Side-chain swaps in a nanobody against a DUF952 protein

The target is a DUF952 domain-containing protein from a Chloroflexota bacterium.

Target sequence: MSRAPILHLTRAEAFRGLAEGEPLRPASLAAEGFIHCTATAEVLLAVANAFYREAPGEFLVLVIDPDRLAAPLKHEPPAPPPPAGHPLAGRLFPHIYGPLNRDAIVAVRAARRAPDGTFLAV

Starting nanobody, numbered sequentially along the chain: QVQLVESGGGVVQPGRSLRLSCAASGFTISTYTMGWYRQAPGKQRELVASIVSYSDRTNYADSVKGRFTISRDNSKNTMYLQMNSLKPEDTAVYYCATFNGWFGDDVAYWGQGTQVTVSS

This is the structural model for those sequences.
Amino acid sequence: MSRAPILHLTRAEAFRGLAEGEPLRPASLAAEGFIHCTATAEVLLAVANAFYREAPGEFLVLVIDPDRLAAPLKHEPPAPPPPAGHPLAGRLFPHIYGPLNRDAIVAVRAARRAPDGTFLAV
Amino acid sequence: QVQLVESGGGVVQPGRSLRLSCAASGFTISTYTMGWYRQAPGKQRELVASIVSYSDRTNYADSVKGRFTISRDNSKNTMYLQMNSLKPEDTAVYYCATFNGWFGDDVAYWGQGTQVTVSS
């Protein structure tokens, strides 16, 4: 029995710069203790456009099998919380409490962006 | 419009203390994880300390644990770094940062930096 995959948005440069087998350690891991993920591409797209539209460069979507994670997975409210009335308010998000082992990543997709930075597909 | 302004840097002797301040405008500091980074000459910028959104939970680089303390004063919308027992290896430009911890691994906004020099 497999659980549905979870998704993580990362800069292509950061991911491609990892040595073979090196786990992913996003800045949030050091700063907050966990890696931010979403349960669906629809939610990921909404958050990418809310928070990353002005961030330059290429982004990748890491498709993660939660049954392969070496680190604990928790479902928690987002931090920071969305503004009151936002469609994402009250949702729980998957958080990986440790480095992301490479063998948990089952697919890598390129996020598609418009020239103005708007995320069109993930 | 988000703005982060660092202050409190200077030149001090080893063993002395400094307190850095990061005044924020355009957002409420308690709603974001914030941190201090530093960059020594010829080195990459590194996380020194962080304080997690909506909590008093903090994290420190091993090299500063027990010597540095991060804090924030929500009434002044200001974050601080108390740096005690300073060593020459603490010499760096110190940057205040906010984290966009929704996704990815990026700092969302940087301050301009303040120089700290510990001279023997």
């Amino acid at each position: 029995m497999s659980r549905a995959p979870i998704l993580h948005l990362t800069r292509a440069e950061a991911f491609r710069g990892l040595a073979e087998g090196e786990p992913l350690r996003p800045a949030s891991l050091a700063a907050e203790g966990f890696i931010h993920c979403t349960a669906t591409a629809e939610v990921l797209l909404a958050v990418a456009n809310a928070f990353y539209r002005e961030a330059p460069g290429e982004f990748l979507v890491l498709v993660i099998d939660p049954d392969r994670l070496a680190a604990p997975l928790k479902h928690e409210p987002p931090a920071p919380p969305p503004p009151a009335g936002h469609p994402l308010a009250g949702r729980l998000f998957p958080h990986i409490y440790g480095p992301l082992n490479r063998d948990a990543i089952v697919a890598v997709r390129a996020a598609r962006r418009a020239p103005d930075g708007t995320f069109l597909a993930v | 419009q988000v703005q982060l302004v660092e202050s409190g840097g200077g030149v001090v002797q080893p063993g002395r203390s400094l307190r850095l301040s990061c005044a924020a405008s355009g957002f409420t500091i308690s709603t974001y994880t914030m941190g201090w980074y530093r960059q020594a000459p010829g080195k990459q910028r590194e996380l020194v300390a962080s304080i997690v959104s909506y909590s008093d939970r903090t994290n420190y680089a091993d090299s500063v644990k027990g010597r540095f303390t991060i804090s924030r004063d929500n009434s002044k919308n200001t974050m601080y770094l108390q740096m005690n027992s300073l060593k020459p290896e603490d010499t760096a430009v110190y940057y205040c940062a906010t984290f966009n911890g929704w996704f990815g691994d990026d700092v969302a906004y940087w301050g301009q930096g303040t120089q700290v020099t510990v001279s023997s």

All structures here are computer models, and every effect on binding is predicted from them rather than measured.

The first trial swaps the binder's Tyr54 to Asn in CDR2 and Asp106 to Gln in CDR3, and computed binding stays about level. Asn54 rests against target Pro81 as the tyrosine did. Gln106 gives up the aspartate's salt bridge to target Arg11 and only grazes that residue, which suggests that the charge pair is dispensable here. The starting design remains the reference, the best design so far, on which each new trial is built and against which it is judged.

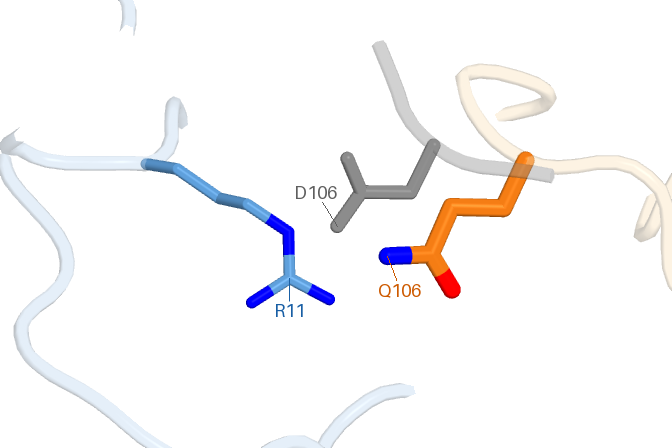
Binder Asp106 to Gln beside target Arg11, with the old side chain gray, the new one orange and the target blue. Here and below, any dashes link polar atoms that lie close in one sampled model; the description keeps to bonds found in a majority of the models.

Trial 2 combines Asn59 to Met in CDR2 with Asn100 to Asp in CDR3, and the design ranks about the same. Met59 trades a hydrogen bond to the backbone of target Ala31 for contact with target Glu32 and Gly33, perhaps an even exchange. Asp100 lies against target Tyr52, like the similarly shaped asparagine. Neither swap is kept.

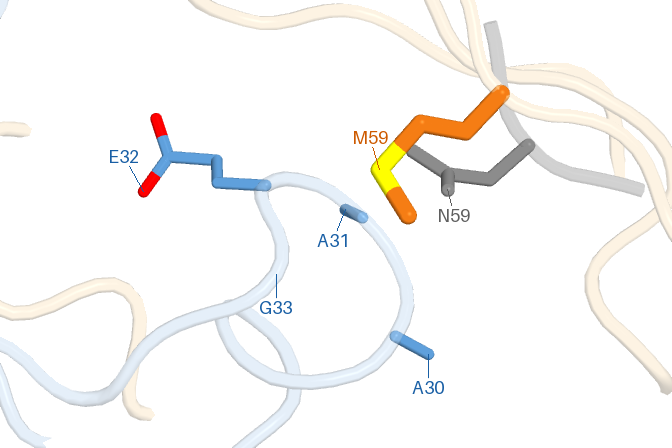
Binder Asn59 to Met, with target Ala30, Ala31, Glu32 and Gly33.

With Ser53 to Ala in CDR2, plus Asn100 to Gly and Asp106 to Thr, the modelled interface deteriorates in trial 3. In the reference, these binder positions respectively brush target Ala79, lean on Tyr52 and pair with Arg11. The variant cannot be placed reliably on the target, so there are no new contacts to explain the decline. The reference stands.

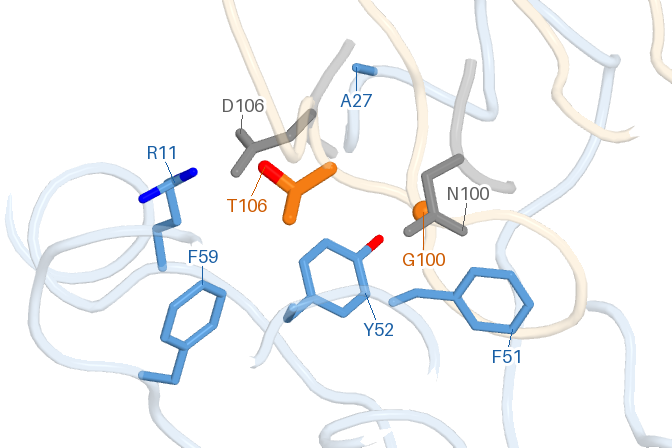
Binder Asp106 to Thr and Asn100 to Gly, with target Arg11, Phe51 and Tyr52.

Trial 4 makes Ser53 to Gly, Phe103 to Tyr and Asp106 to Glu, and the modelled interaction gets stronger. Phe103, in CDR3, sat against target Leu9, Val47 and Tyr52. Tyr103 keeps those neighbours, reaches target His36, Cys37, Thr38, Leu44 and Phe51, and hydrogen bonds to His8 and the backbones of Leu9 and His36. Nearby, the binder's Gly104 and Asp105 gain backbone hydrogen bonds to target His36 and Ser28, respectively. Glu106 preserves the salt bridge, while Gly53 makes no lasting contact. The added hydroxyl plausibly helps seat the ring in a greasy pocket with polar edges, although no swap is tested alone. All three enter the new reference.

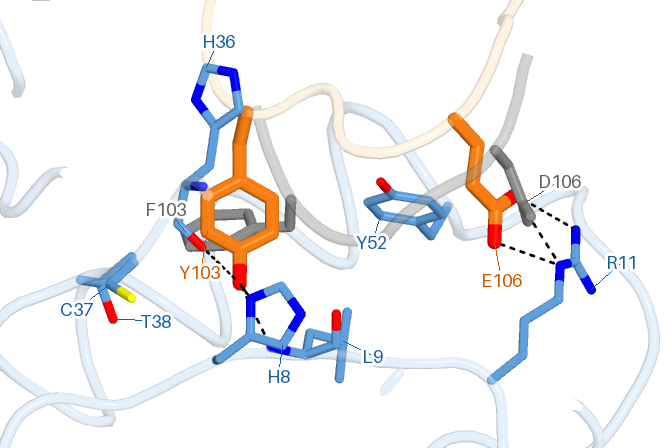
Binder Phe103 to Tyr and Asp106 to Glu, with target His8, Leu9, Arg11, His36 and Tyr52.

In trial 5, Tyr103 to Gly, Gly104 to Ser and Glu106 to Thr together send computed binding down. Gly103 has no side chain to fill the pocket and makes only a backbone hydrogen bond with target Leu9. Ser104 bonds to target Leu9 and Tyr52, and Thr106 touches Arg11 without a salt bridge. The new polar contacts probably cannot make up for a buried ring, and the swaps are dropped.

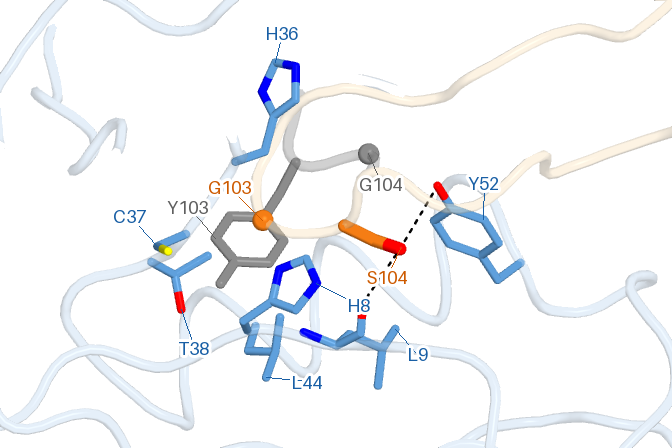
Binder Tyr103 to Gly and Gly104 to Ser near target Leu9, His36 and Tyr52, with the old binder laid onto the new pose.

Trial 6 brings Thr33 to Ser in CDR1, Val52 to Leu in CDR2 and Tyr103 to Ala, and it ranks lower. Ser33 retains the hydrogen bond to target Glu32, and Leu52 sits against that same residue. Ala103, however, reaches only target Val47 out of the whole pocket. The missing ring is again the likeliest cause, and the reference is unchanged.

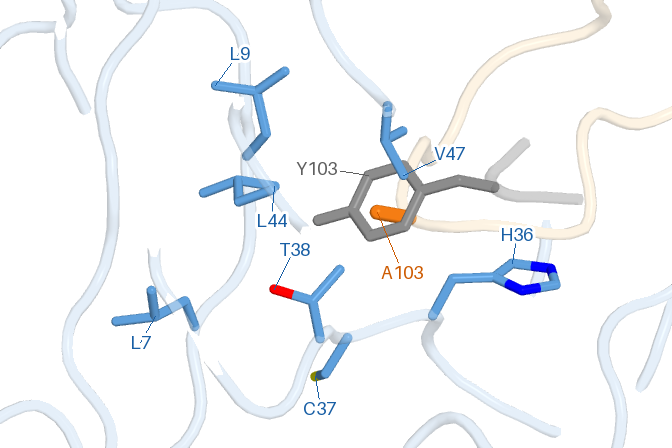
Binder Tyr103 to Ala among target Leu9, His36, Cys37, Thr38, Leu44 and Val47.

The lone swap of trial 7, Ser50 to Gln in CDR2, is predicted to diminish binding greatly. The small serine fits against target Ala31 and hydrogen bonds to its backbone. Glutamine may be too long for so close an approach, but the variant yields no dependable bound structure in which to check this. Ser50 stays.

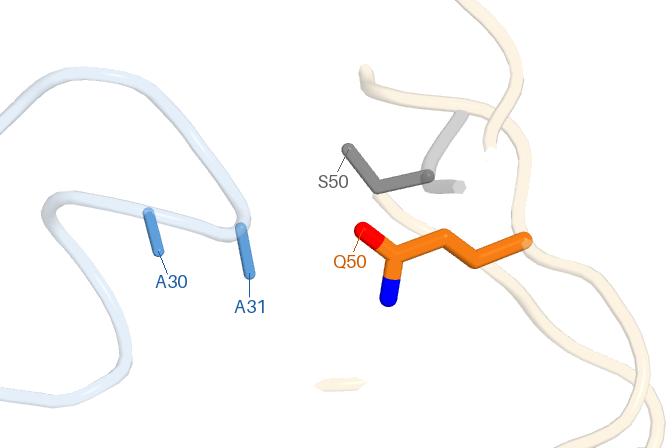
Binder Ser50 to Gln beside target Ala30 and Ala31.

Trial 8 changes only Asp105 to Asn in CDR3, and the modelled interface improves. Both residues nestle against target His8, Pro26 and His36 and hydrogen bond with Ala27, Ser28 and His36. The contacts do not explain the gain: a backbone hydrogen bond to target Tyr52 disappears, and the binder's Trp102 and Glu106 lose packing against target Pro80 and Arg11, respectively. Possibly a neutral amide is easier to bury here than a charged carboxylate, and it can also donate hydrogen bonds. Asn105 joins the reference.

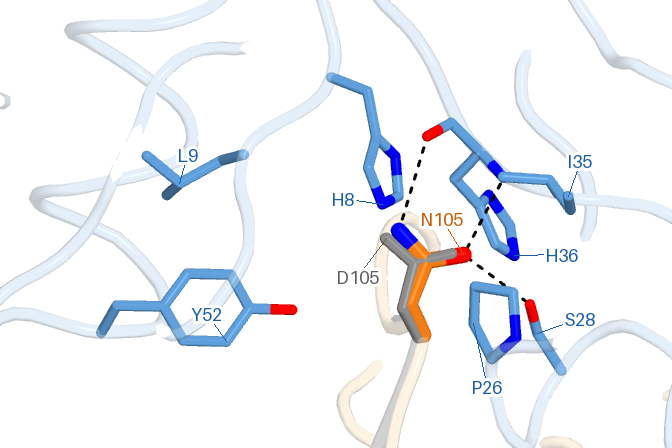
Binder Asp105 to Asn, with target His8, Pro26, Ser28, His36 and Tyr52.

Tyr54 to Gly and Tyr103 to Trp come together in trial 9, and computed binding goes up. Gly54 loses most of the contact with target Pro81. Trp103 keeps the tyrosine's pocket neighbours, adds target Phe93, and hydrogen bonds to the backbone of Cys37 instead of His36. The binder's Trp102 also regains target Pro80, and its Asn100 bonds to the backbone of target Phe51. The larger indole probably fills the pocket more fully while still offering a hydrogen bond donor, though Gly54 may contribute. Both swaps are carried forward.

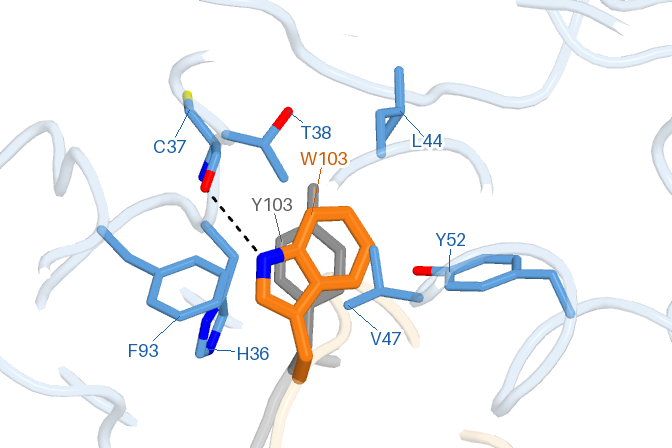
Binder Tyr103 to Trp among target His36, Cys37, Val47, Tyr52 and Phe93.

Trial 10 swaps Asn105 to Pro, and the modelled interaction gets much weaker. The asparagine's hydrogen bond network with target His8, Ala27, Ser28 and His36 vanishes, leaving the proline against Tyr52 alone. The binder's Trp103 and Gly104 lose hydrogen bonds too. Proline has neither a backbone NH nor a polar side chain, and its ring restricts the backbone, so it probably disturbs this whole stretch of loop. It is discarded.

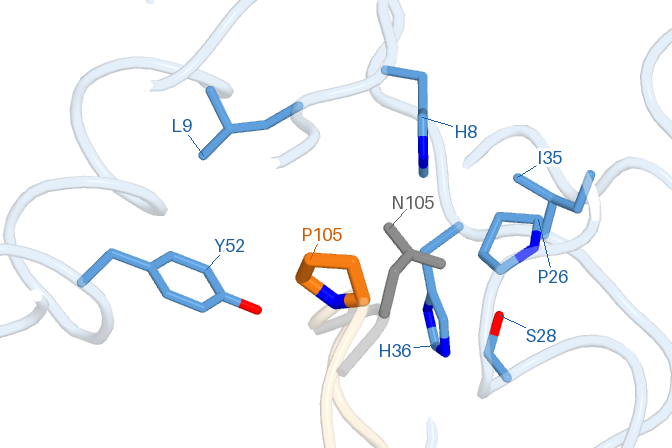
Binder Asn105 to Pro, with target His8, Pro26, Ser28, His36 and Tyr52.

For trial 11, Trp102 to Ala is paired with Glu106 to Met, both in CDR3, and computed binding falls sharply. Trp102 spreads across target Val47, Phe51, His86, Leu88, Phe93 and the proline-rich stretch from Pro78 to Pro82. Ala102 manages only contact with target Ala79 and Pro80 and a backbone hydrogen bond to His36. Met106 exchanges the salt bridge for packing against target Arg11, Tyr52 and Phe59. Since losing that bridge made little difference in the first trial, the tryptophan's broad nonpolar contact looks like the greater loss. Neither swap is retained.

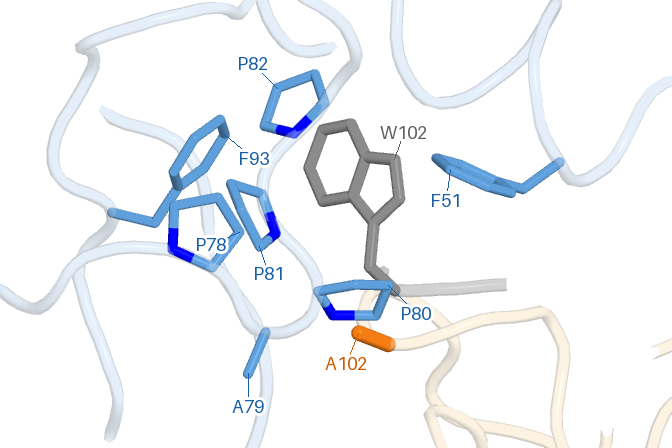
Binder Trp102 to Ala, with target Phe51, Pro78 through Pro82, and Phe93.

Trial 12, with Gly104 to His and Asn105 to Thr, ranks lower than the reference. His104 makes hydrogen bonds to target Glu32 and His36. Thr105 still bonds to target His8 but shifts toward Leu9 and Tyr52, giving up the backbone pairing with Ala27 and Ser28. Either the bulky histidine or the branched threonine could be displacing the loop, and both are left behind.

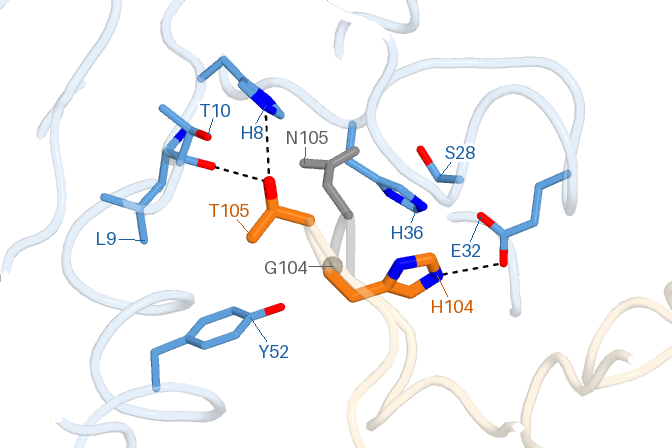
Binder Asn105 to Thr and Gly104 to His, with target His8, Leu9, Ser28, Glu32 and His36.

In trial 13, the CDR3 swaps Asn100 to Gly, Gly104 to Ser and Val107 to Ile are predicted to boost binding. Gly100 loses the hydrogen bond to the backbone of target Phe51. Ser104 only skims target Ser28, Glu32, His36 and Tyr52, without the glycine's backbone bond to His36. Ile107, like the valine, scarcely reaches target Ala27. These contacts do not account for the gain, which might instead reflect the shape of the loop. The reference takes on all three swaps.

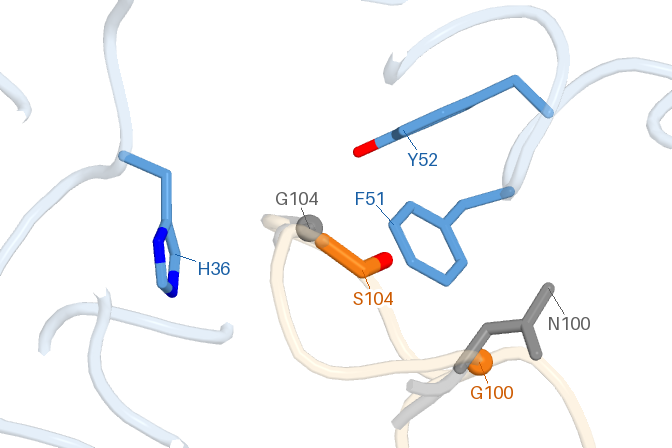
Binder Gly104 to Ser and Asn100 to Gly, with target His36, Phe51 and Tyr52.

Trial 14 introduces Thr31 to Asp in CDR1 with Gly53 to Asp and Arg57 to Glu in CDR2, and the modelled interface deteriorates badly. Position 31 remains at the fringe of target Pro80, Asp53 now presses against that proline, and Glu57 loses the arginine's hydrogen bond to the backbone of target Glu32. Added negative charge near a glutamate and a nonpolar proline may be unfavorable, though the blame cannot be divided among the swaps. None is kept.

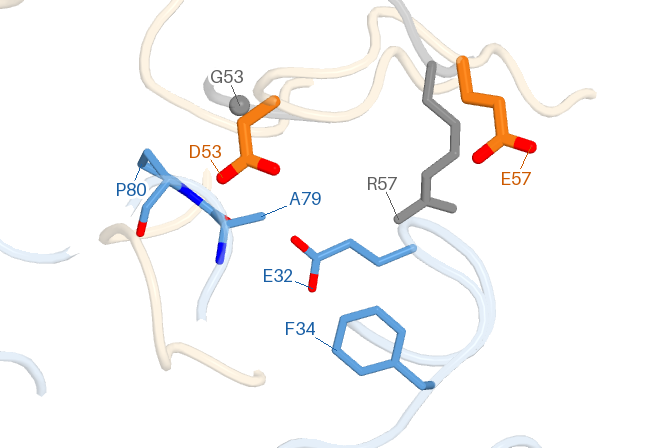
Binder Gly53 to Asp and Arg57 to Glu, with target Glu32, Phe34, Ala79 and Pro80.

Asn59 to Met returns on its own in trial 15 and leaves computed binding essentially unchanged. As before, the hydrogen bond to the backbone of target Ala31 gives way to contact with Glu32 and Gly33. This binder position appears to accept either kind of interaction, and the reference keeps its asparagine.

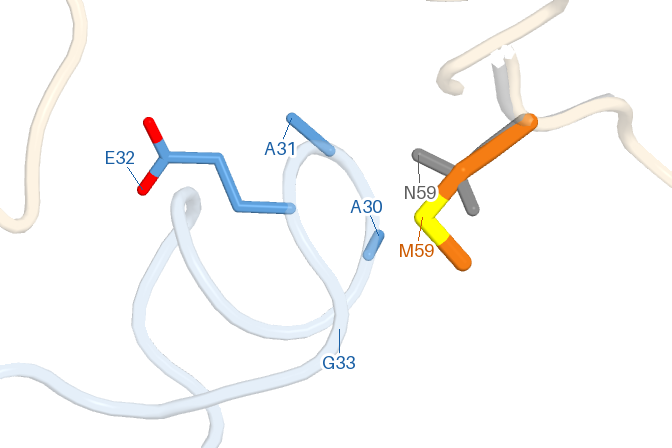
Binder Asn59 to Met beside the target stretch from Ala30 to Gly33.

Trial 16 makes Arg57 to Lys and Trp103 to Tyr, and the modelled interaction gets weaker. Lys57 preserves the positive charge but has no stable hold on target Glu32. Tyr103 still occupies the pocket, including contact with target Phe93, but loses Leu44 and bonds to the backbone of His36 instead of Cys37. This agrees with a preference for tryptophan in trial 9, although neither trial isolates it. Both swaps are set aside.

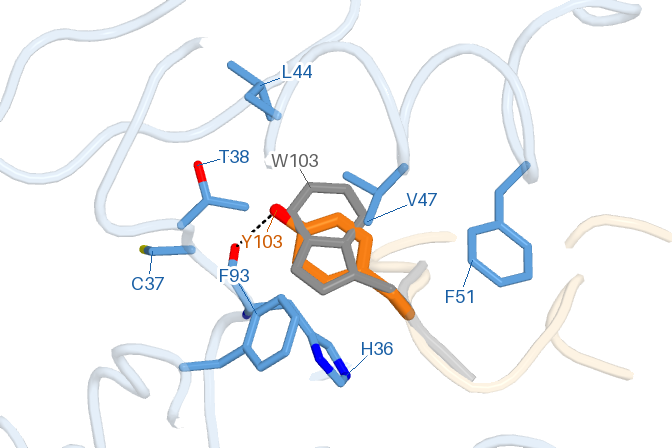
Binder Trp103 to Tyr among target His36, Cys37, Leu44, Val47, Phe51 and Phe93.

The best design overall is the reference from trial 13, which ranks far higher than the start and has a confidently predicted interface. Its net changes are Ser53 to Gly, Tyr54 to Gly, Asn100 to Gly, Phe103 to Trp, Gly104 to Ser, Asp105 to Asn, Asp106 to Glu and Val107 to Ile.

Final nanobody: QVQLVESGGGVVQPGRSLRLSCAASGFTISTYTMGWYRQAPGKQRELVASIVGGSDRTNYADSVKGRFTISRDNSKNTMYLQMNSLKPEDTAVYYCATFGGWWSNEIAYWGQGTQVTVSS

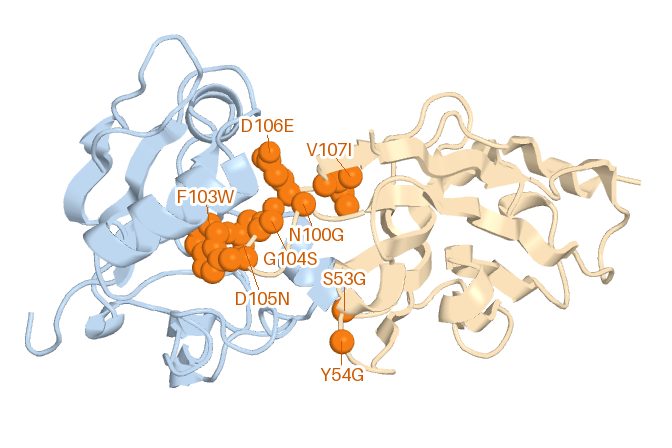
The whole final complex, with the target pale blue, the binder pale orange and the side chains that differ from the start as orange spheres.

Against this target, the predictions favor an interface carried by binder positions 102, 103 and 105 in CDR3. Tryptophan at 102 covers the target's proline-rich stretch and the nonpolar residues beside it. Position 103 suits a large aromatic ring with a hydrogen bond donor, apparently tryptophan ahead of tyrosine, in the pocket lined by target His36, Cys37, Leu44, Val47 and Tyr52. At 105 they favor asparagine, the only gain traced to a single swap, with its backbone paired to target Ala27 and Ser28.

Around that core, the favored design holds target Ala31 and Glu32 through the binder's Thr33, a small Ser50 and Arg57. Binder position 59 accepts asparagine or methionine, glycine and serine both appear at 104 in higher-ranking designs, and an acid at 106 pairs with target Arg11 but seems optional. The predictions argue against glutamine at binder position 50 and proline at 105. On the less direct evidence of combined swaps, they also disfavor small residues at 102 or 103, histidine at 104 alongside threonine at 105, and a cluster of acids at 31, 53 and 57.